# Nanobody design against a DUF4404 family protein

The target was a DUF4404 family protein from a Chloroflexota bacterium.

Target sequence: MNKQQLHEKLEQLHAELQQAQTVDAGERELLRSLMKDIQELLDRPGDASAHQYHSLGERLSAALLRFELSHPALTASIAQAIDGLNRIGI

Starting nanobody, numbered sequentially along the chain: QVQLAESGGGLVQPGGSLRLSCSASGGVDSILLMGWYRQAPGKQRELVASIILFFAHITNYADSVKGRFTISRDNVEKRVYLEMNNLKPEDTAVYYCNALRNAKYYWGQGTQVTVSS

All structures and binding changes described here were predicted by computer, and none was measured.

1. Consider Phe55Tyr, in the binder's CDR2. Relative to the starting template, predicted affinity was neither raised nor lowered. Phenylalanine had rested against target His54, Gly57, Ile82, Leu85 and Asn86. Tyrosine gave up Ile82 and Leu85 but hydrogen-bonded to Asn86 and to the target backbone at His54 and Glu58. The polar gains may have offset the hydrophobic losses, and the template was kept.

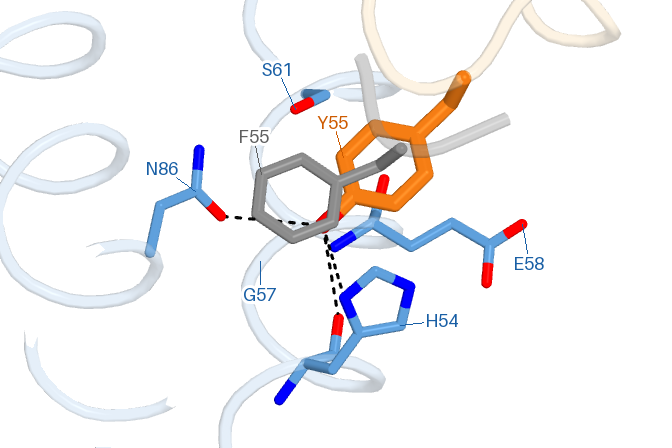
Phe55Tyr near target His54, Glu58 and Asn86, with the old binder laid onto the new pose, the old side chain gray, the new one orange and target residues blue. Here and below, any dashes link polar atoms that lie close in one sampled model; the text goes by what most predictions agree on, which may be fewer bonds.

2. The binder was changed by Leu32Met, in CDR1. What followed for predicted binding was no net effect. Both side chains lay against target Ala79 and Ile82, although binder Ile58 lost touch with target Ala62. This nonpolar patch seemed to accept either residue, and leucine stayed.

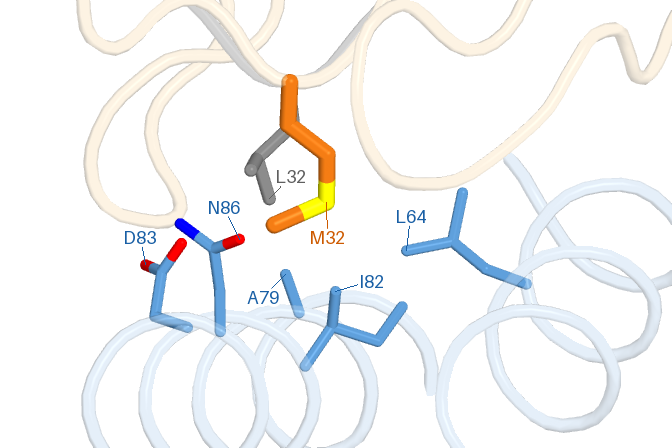
Leu32Met beside target Ala79 and Ile82.

3. Judged against the template, Val28Thr conferred no change in predicted binding. Neither residue at this CDR1 position made lasting contact with the target, so the new hydroxyl had no evident partner there. The mutation was not adopted.

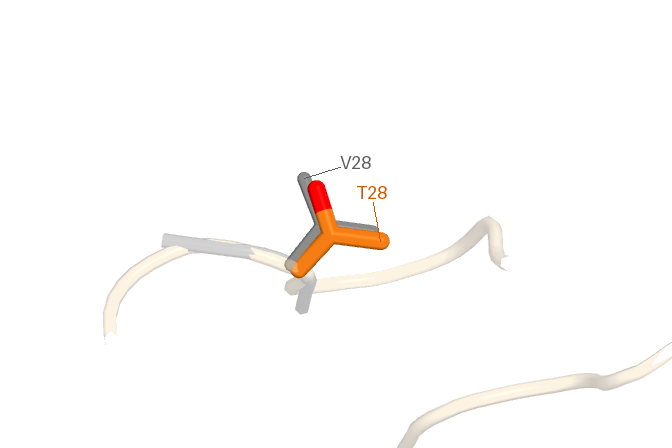
Val28Thr, with no target residue close enough to be drawn.

4. With Ile58Leu in CDR2, predicted affinity was raised relative to the template. Isoleucine had touched target Glu58 and Ala62, whereas leucine touched Ser61 and Ala62. Moving the side chain's branch one carbon outward may have improved its fit against these small helix residues. This variant became the template.

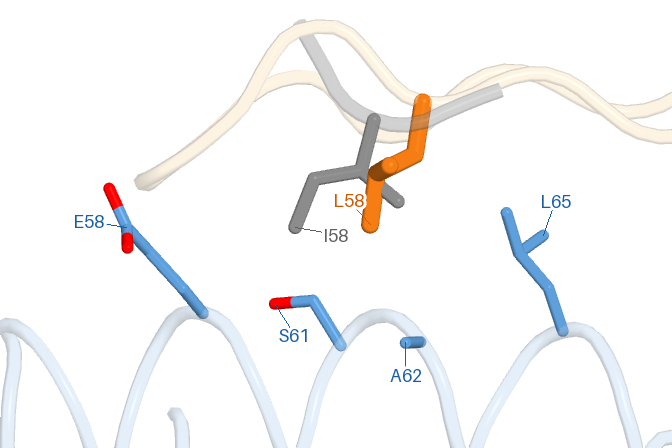
Ile58Leu among target Glu58, Ser61, Ala62 and Leu65.

5. The binder was changed by Leu32Arg/Phe55Leu/Leu58Glu/Tyr105Ser. What followed was severe impairment of predicted binding. The variant could not be placed reliably on the target, so its contacts were unknown. Two charged residues had replaced leucines facing largely nonpolar surface, Phe55 had lost its ring, and the tyrosine that hydrogen-bonded to target Glu68 was gone. No single mutation could be blamed, and the set was discarded.

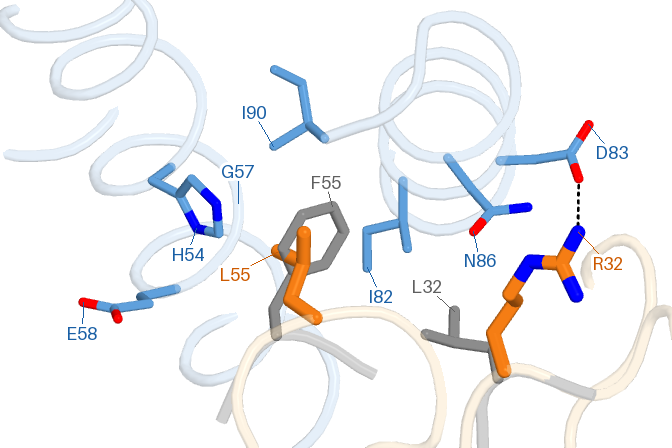
Phe55Leu and Leu32Arg, with target residues including His54, Ile82, Asp83 and Asn86.

6. Judged against the template, Leu33Ser in CDR1 conferred diminished binding in the prediction. Leucine had covered target Leu64, Leu65 and Glu68, none of which serine steadily reached. Binder Tyr105 also lost its hydrogen bond to Glu68, while binder Asn60 gained one to the backbone of Leu65. Serine was probably too small and polar for this patch, and Leu33 was retained.

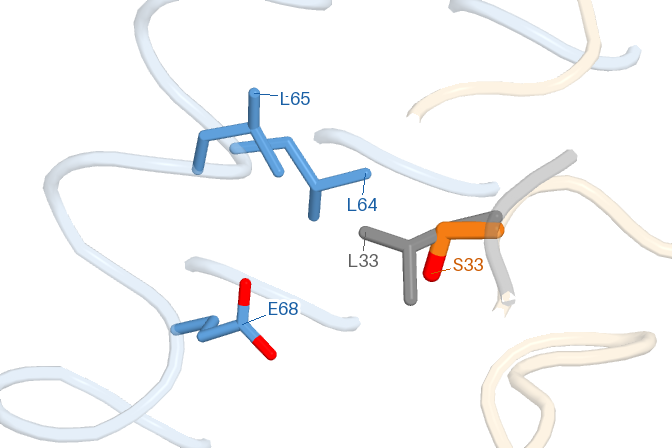
Leu33Ser beside target Leu64, Leu65 and Glu68.

7. Consider Ile52Lys, in CDR2. Predicted affinity fell far below that of the template. Isoleucine had sat against target Ser61 and Leu65, but the lysine variant had no dependable docked arrangement. Burying a charge against uncharged surface is costly, which offered a plausible explanation. Ile52 stayed.

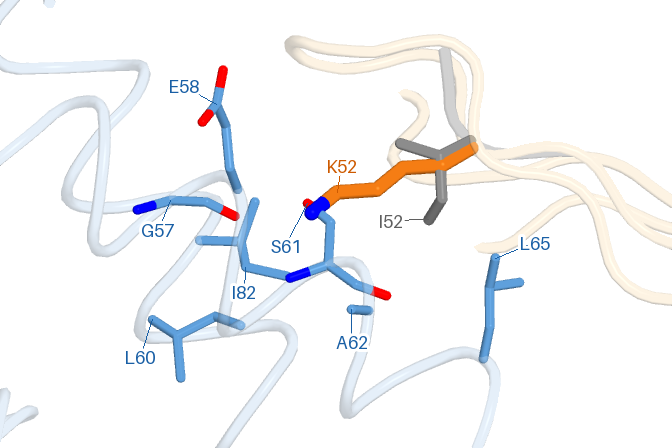
Ile52Lys laid onto the earlier design's pose, near target Ser61, Leu65 and Ile82.

8. The binder was changed by Leu100Ile, in CDR3, and predicted binding was impaired. Leucine had met target Leu64, whereas isoleucine only grazed Thr75 and Ala79. Binder Ala103 left target Ala76, and binder Tyr105 lost its bond to Glu68. New contacts elsewhere, including a hydrogen bond from binder Asn102 to target Arg87, did not compensate. Since the two isomers are similarly hydrophobic, shape probably mattered, and leucine was kept.

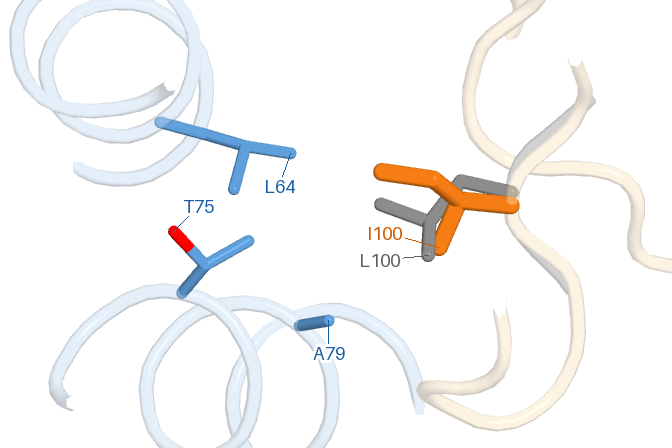
Leu100Ile near target Leu64, Thr75 and Ala79.

9. Judged against the template, Phe55Asn conferred no appreciable change in predicted binding. The ring's broad contact, stretching from target His54 to Ile90, gave way to a hydrogen bond with target Glu58, and several neighboring contacts shifted. As with tyrosine, polar bonding apparently could stand in for hydrophobic contact here. The template was unchanged.

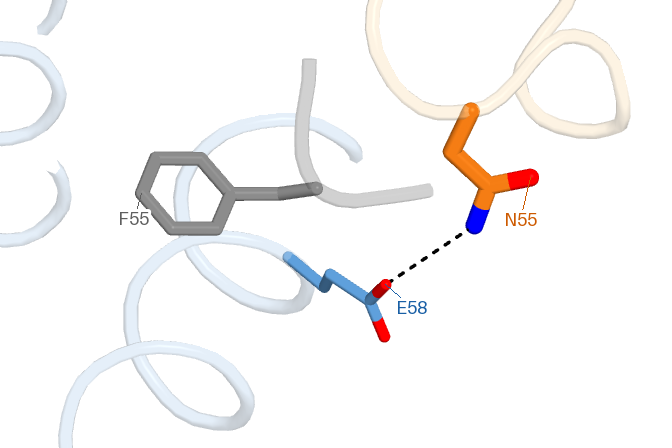
Phe55Asn beside target Glu58, with the old binder laid onto the new pose.

10. Consider Leu33Thr/Leu53Ile/Phe54Asn/Phe55Thr. Relative to the template, predicted affinity was lowered. Thr33 only brushed target Leu64, Leu65 and Glu68, and binder positions 54 and 55 lost their hold on the target. Position 53 made no regular contact before or after. The result agreed with that for Leu33Ser, but the mutations could not be separated, and none was kept.

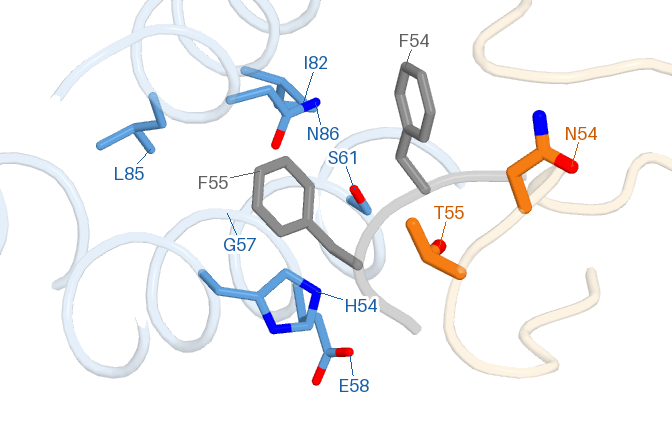
Phe55Thr and Phe54Asn, with target residues including His54, Glu58, Ile82 and Asn86.

11. The binder was changed by Phe54Val, in CDR2, with no net effect on predicted binding. The ring had leaned on target Asn86, while valine made only glancing contact with Ser61, Ile82 and Asn86. Binder Phe55 also lost target Ile90. These contacts seemed to contribute little, and the template stood.

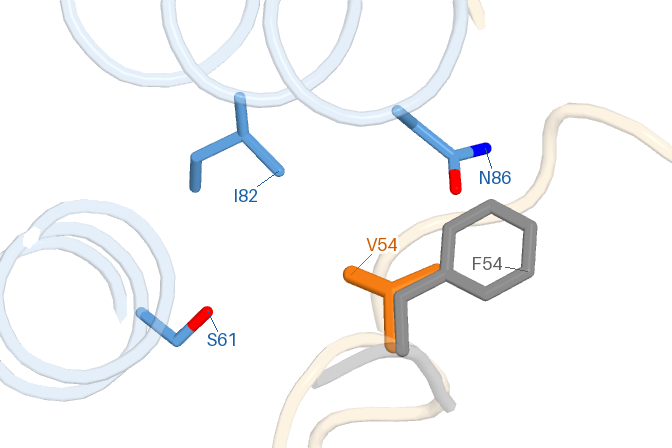
Phe54Val near target Ser61, Ile82 and Asn86.

12. Judged against the template, Leu33Phe conferred greatly diminished binding in the prediction. Leucine had fitted against target Leu64, Leu65 and Glu68, but no trustworthy complex emerged with phenylalanine. The ring may have been too bulky. Taken with the serine result, this suggested that the site required a particular size as well as hydrophobicity. Leucine remained.

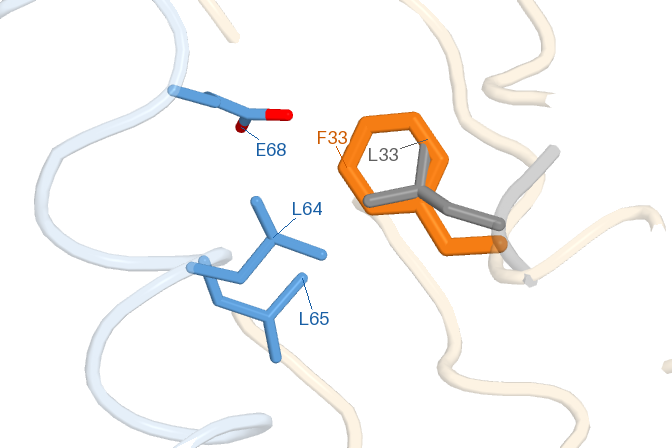
Leu33Phe beside target Leu64, Leu65 and Glu68.

13. Consider Val28Thr/Phe55Arg/Lys104Glu/Tyr105Phe. Relative to the template, predicted affinity was raised. In CDR3, Tyr105 had hydrogen-bonded to target Glu68, whereas Phe105 lay across Glu68, Leu69 and Thr75. In the binder's framework, Tyr37 now bonded to Glu68 and Trp107 reached Leu69. Arg55 kept only Gly57 of the former ring's partners, and positions 28 and 104 stayed clear of the target. Better coverage around Leu69 may have helped, but no mutation could be credited alone. All four entered the template.

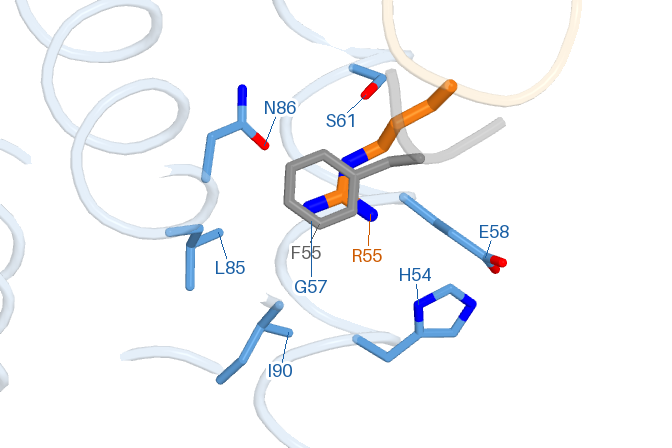
Phe55Arg, with target residues including His54, Gly57, Glu58 and Asn86.

14. The binder was changed by Leu100Asn. What followed for predicted binding was a large impairment. Asparagine lost target Leu64 and scarcely reached Ala79. Binder Leu32 also slipped from Leu64, and binder Phe105 from Leu69, despite a new salt bridge between binder Arg55 and target Glu58. Both replacements of Leu100 had thus lost Leu64, suggesting that this hydrophobic contact supported the interface around it. The variant was dropped.

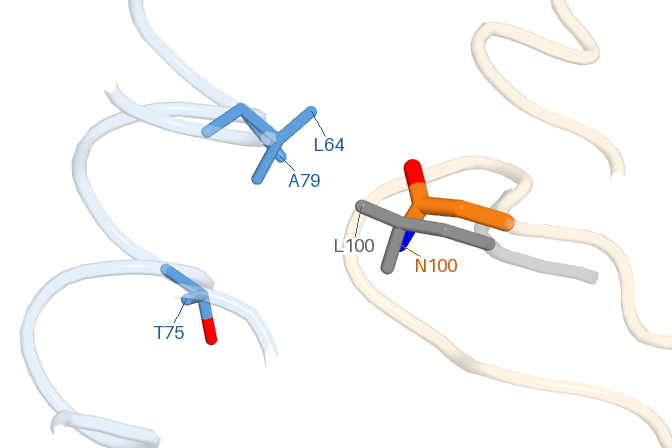
Leu100Asn near target Leu64, Thr75 and Ala79.

15. Judged against the template, Phe105Ile conferred weaker predicted binding. Of the ring's target partners, Glu68, Leu69 and Thr75, isoleucine retained only Leu69. Binder Asn98 gained a hydrogen bond to Glu68 and binder Leu100 reached Thr75, but these did not make up the difference. A broad, flat ring seemed better able to span the site, and Phe105 was kept.

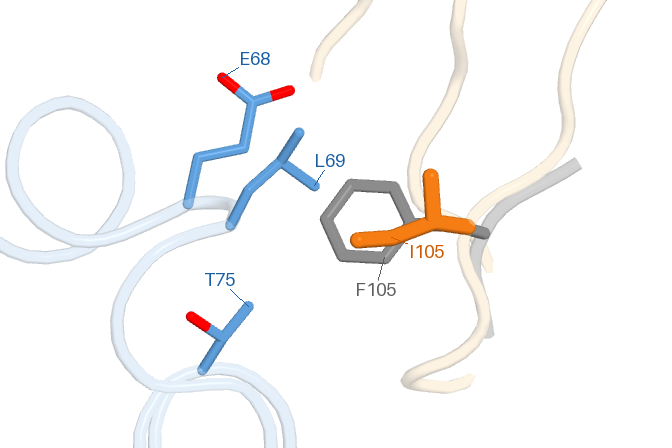
Phe105Ile beside target Glu68, Leu69 and Thr75.

16. Consider Ala56Pro, in CDR2. Predicted affinity rose above that of the template. Neither Ala56 in the template nor proline held steady contact with the target. However, neighboring Arg55 gained a salt bridge with target Glu58, and binder Phe54 moved from target Ile82 to Asn86. Proline restricts the backbone and may have held the loop in a favorable shape. This variant became the template.

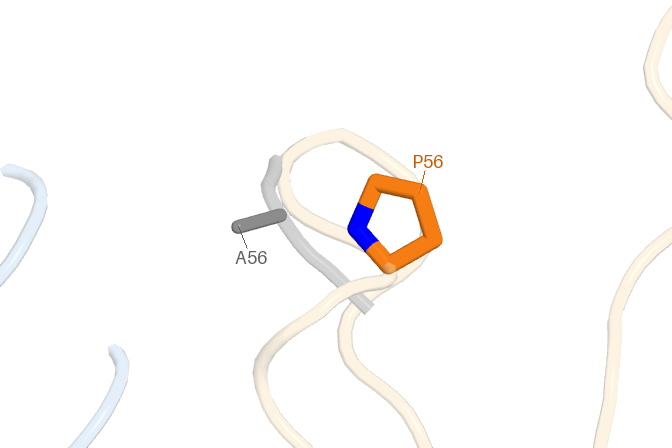
Ala56Pro, with no target residue near enough to be drawn.

17. The binder was changed by Leu32Val/Leu33Lys/Arg55Asn/Phe105Tyr, and predicted binding was strongly impaired. Val32 kept target Ala79 and Ile82 but lost Leu64 and Asp83. Lys33 formed a salt bridge with target Glu68 but also lost Leu64. Asn55 gave up the salt bridge to Glu58, Tyr105 only skimmed Glu68 and Thr75, and binder Tyr37 and Trp107 left Leu69. New hydrogen bonds from binder Ser30 to target Asp83 and Arg87 did not rescue the variant. Uncovering the target leucines may have been costly, though no mutation was isolated, and the set was rejected.

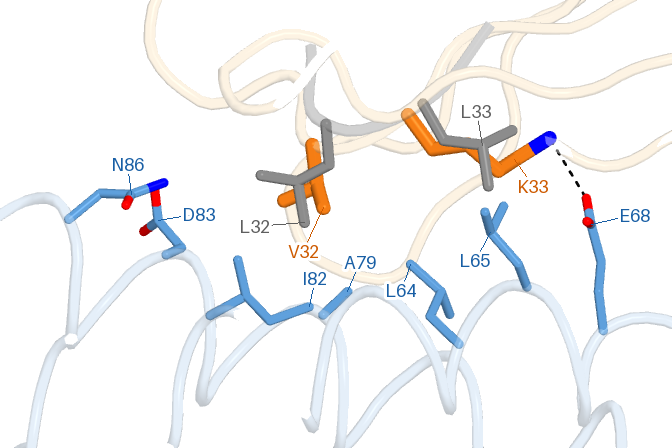
Leu32Val and Leu33Lys, with target residues including Leu64, Glu68, Ala79 and Ile82.

18. Judged against the template, Phe54His conferred no change in predicted binding. Phenylalanine had rested on target Asn86, which histidine met only lightly. Like the valine result, this suggested a tolerant position, and the template was kept.

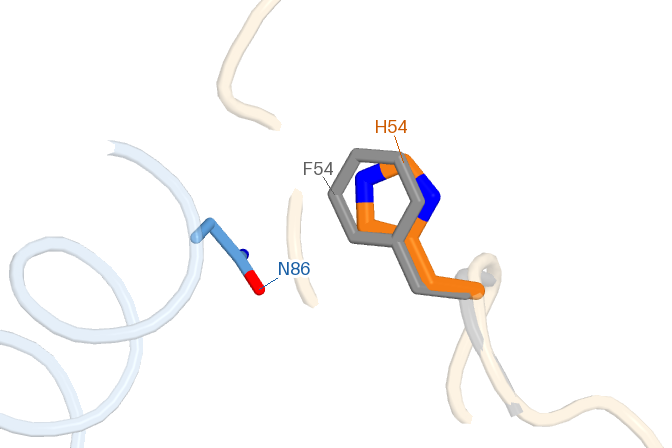
Phe54His beside target Asn86.

The best design overall was variant 16, which carried Val28Thr/Phe55Arg/Ala56Pro/Ile58Leu/Lys104Glu/Tyr105Phe. Its predicted binding was far better than that of the starting nanobody, although confidence in the modelled interface was only moderate.

Final sequence: QVQLAESGGGLVQPGGSLRLSCSASGGTDSILLMGWYRQAPGKQRELVASIILFRPHLTNYADSVKGRFTISRDNVEKRVYLEMNNLKPEDTAVYYCNALRNAEFYWGQGTQVTVSS

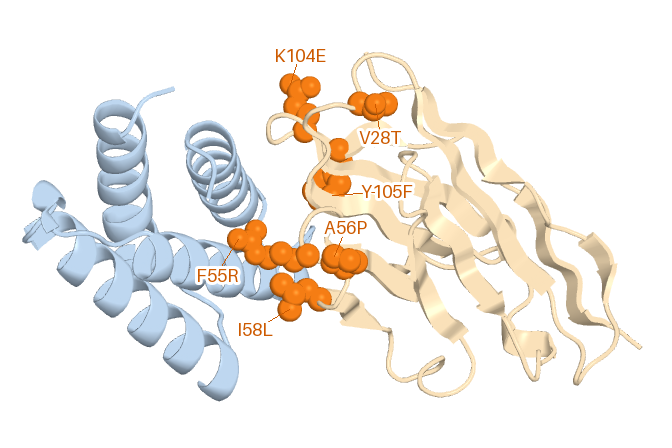
The whole final complex, with the target pale blue, the binder pale orange and the side chains that differ from the start shown as orange spheres.

The predictions favored a closely fitted hydrophobic center over target Leu64 and Leu65, supplied by binder Leu33, Ile52 and Leu100. Beside it, leucine or methionine at binder position 32 covered target Ala79 and Ile82, and leucine suited position 58 better than isoleucine. At the target's Glu68 and Leu69 loop, phenylalanine was preferred to isoleucine at binder position 105. Binder Tyr37 and Trp107 helped cover Leu69, while Tyr37 and Ser50 hydrogen-bonded to Glu68.

The CDR2 edge was more permissive. Binder position 54 accepted valine or histidine, and position 55 accepted aromatic or polar residues. In the best design, binder Arg55 and His57 engaged target Glu58, with the favored proline between them. The predictions argued against shrinking or enlarging Leu33, placing a charge at position 52, or replacing Leu100 with a polar residue or even its isomer. New hydrogen bonds and salt bridges did not make up for lost coverage of the target's central leucines.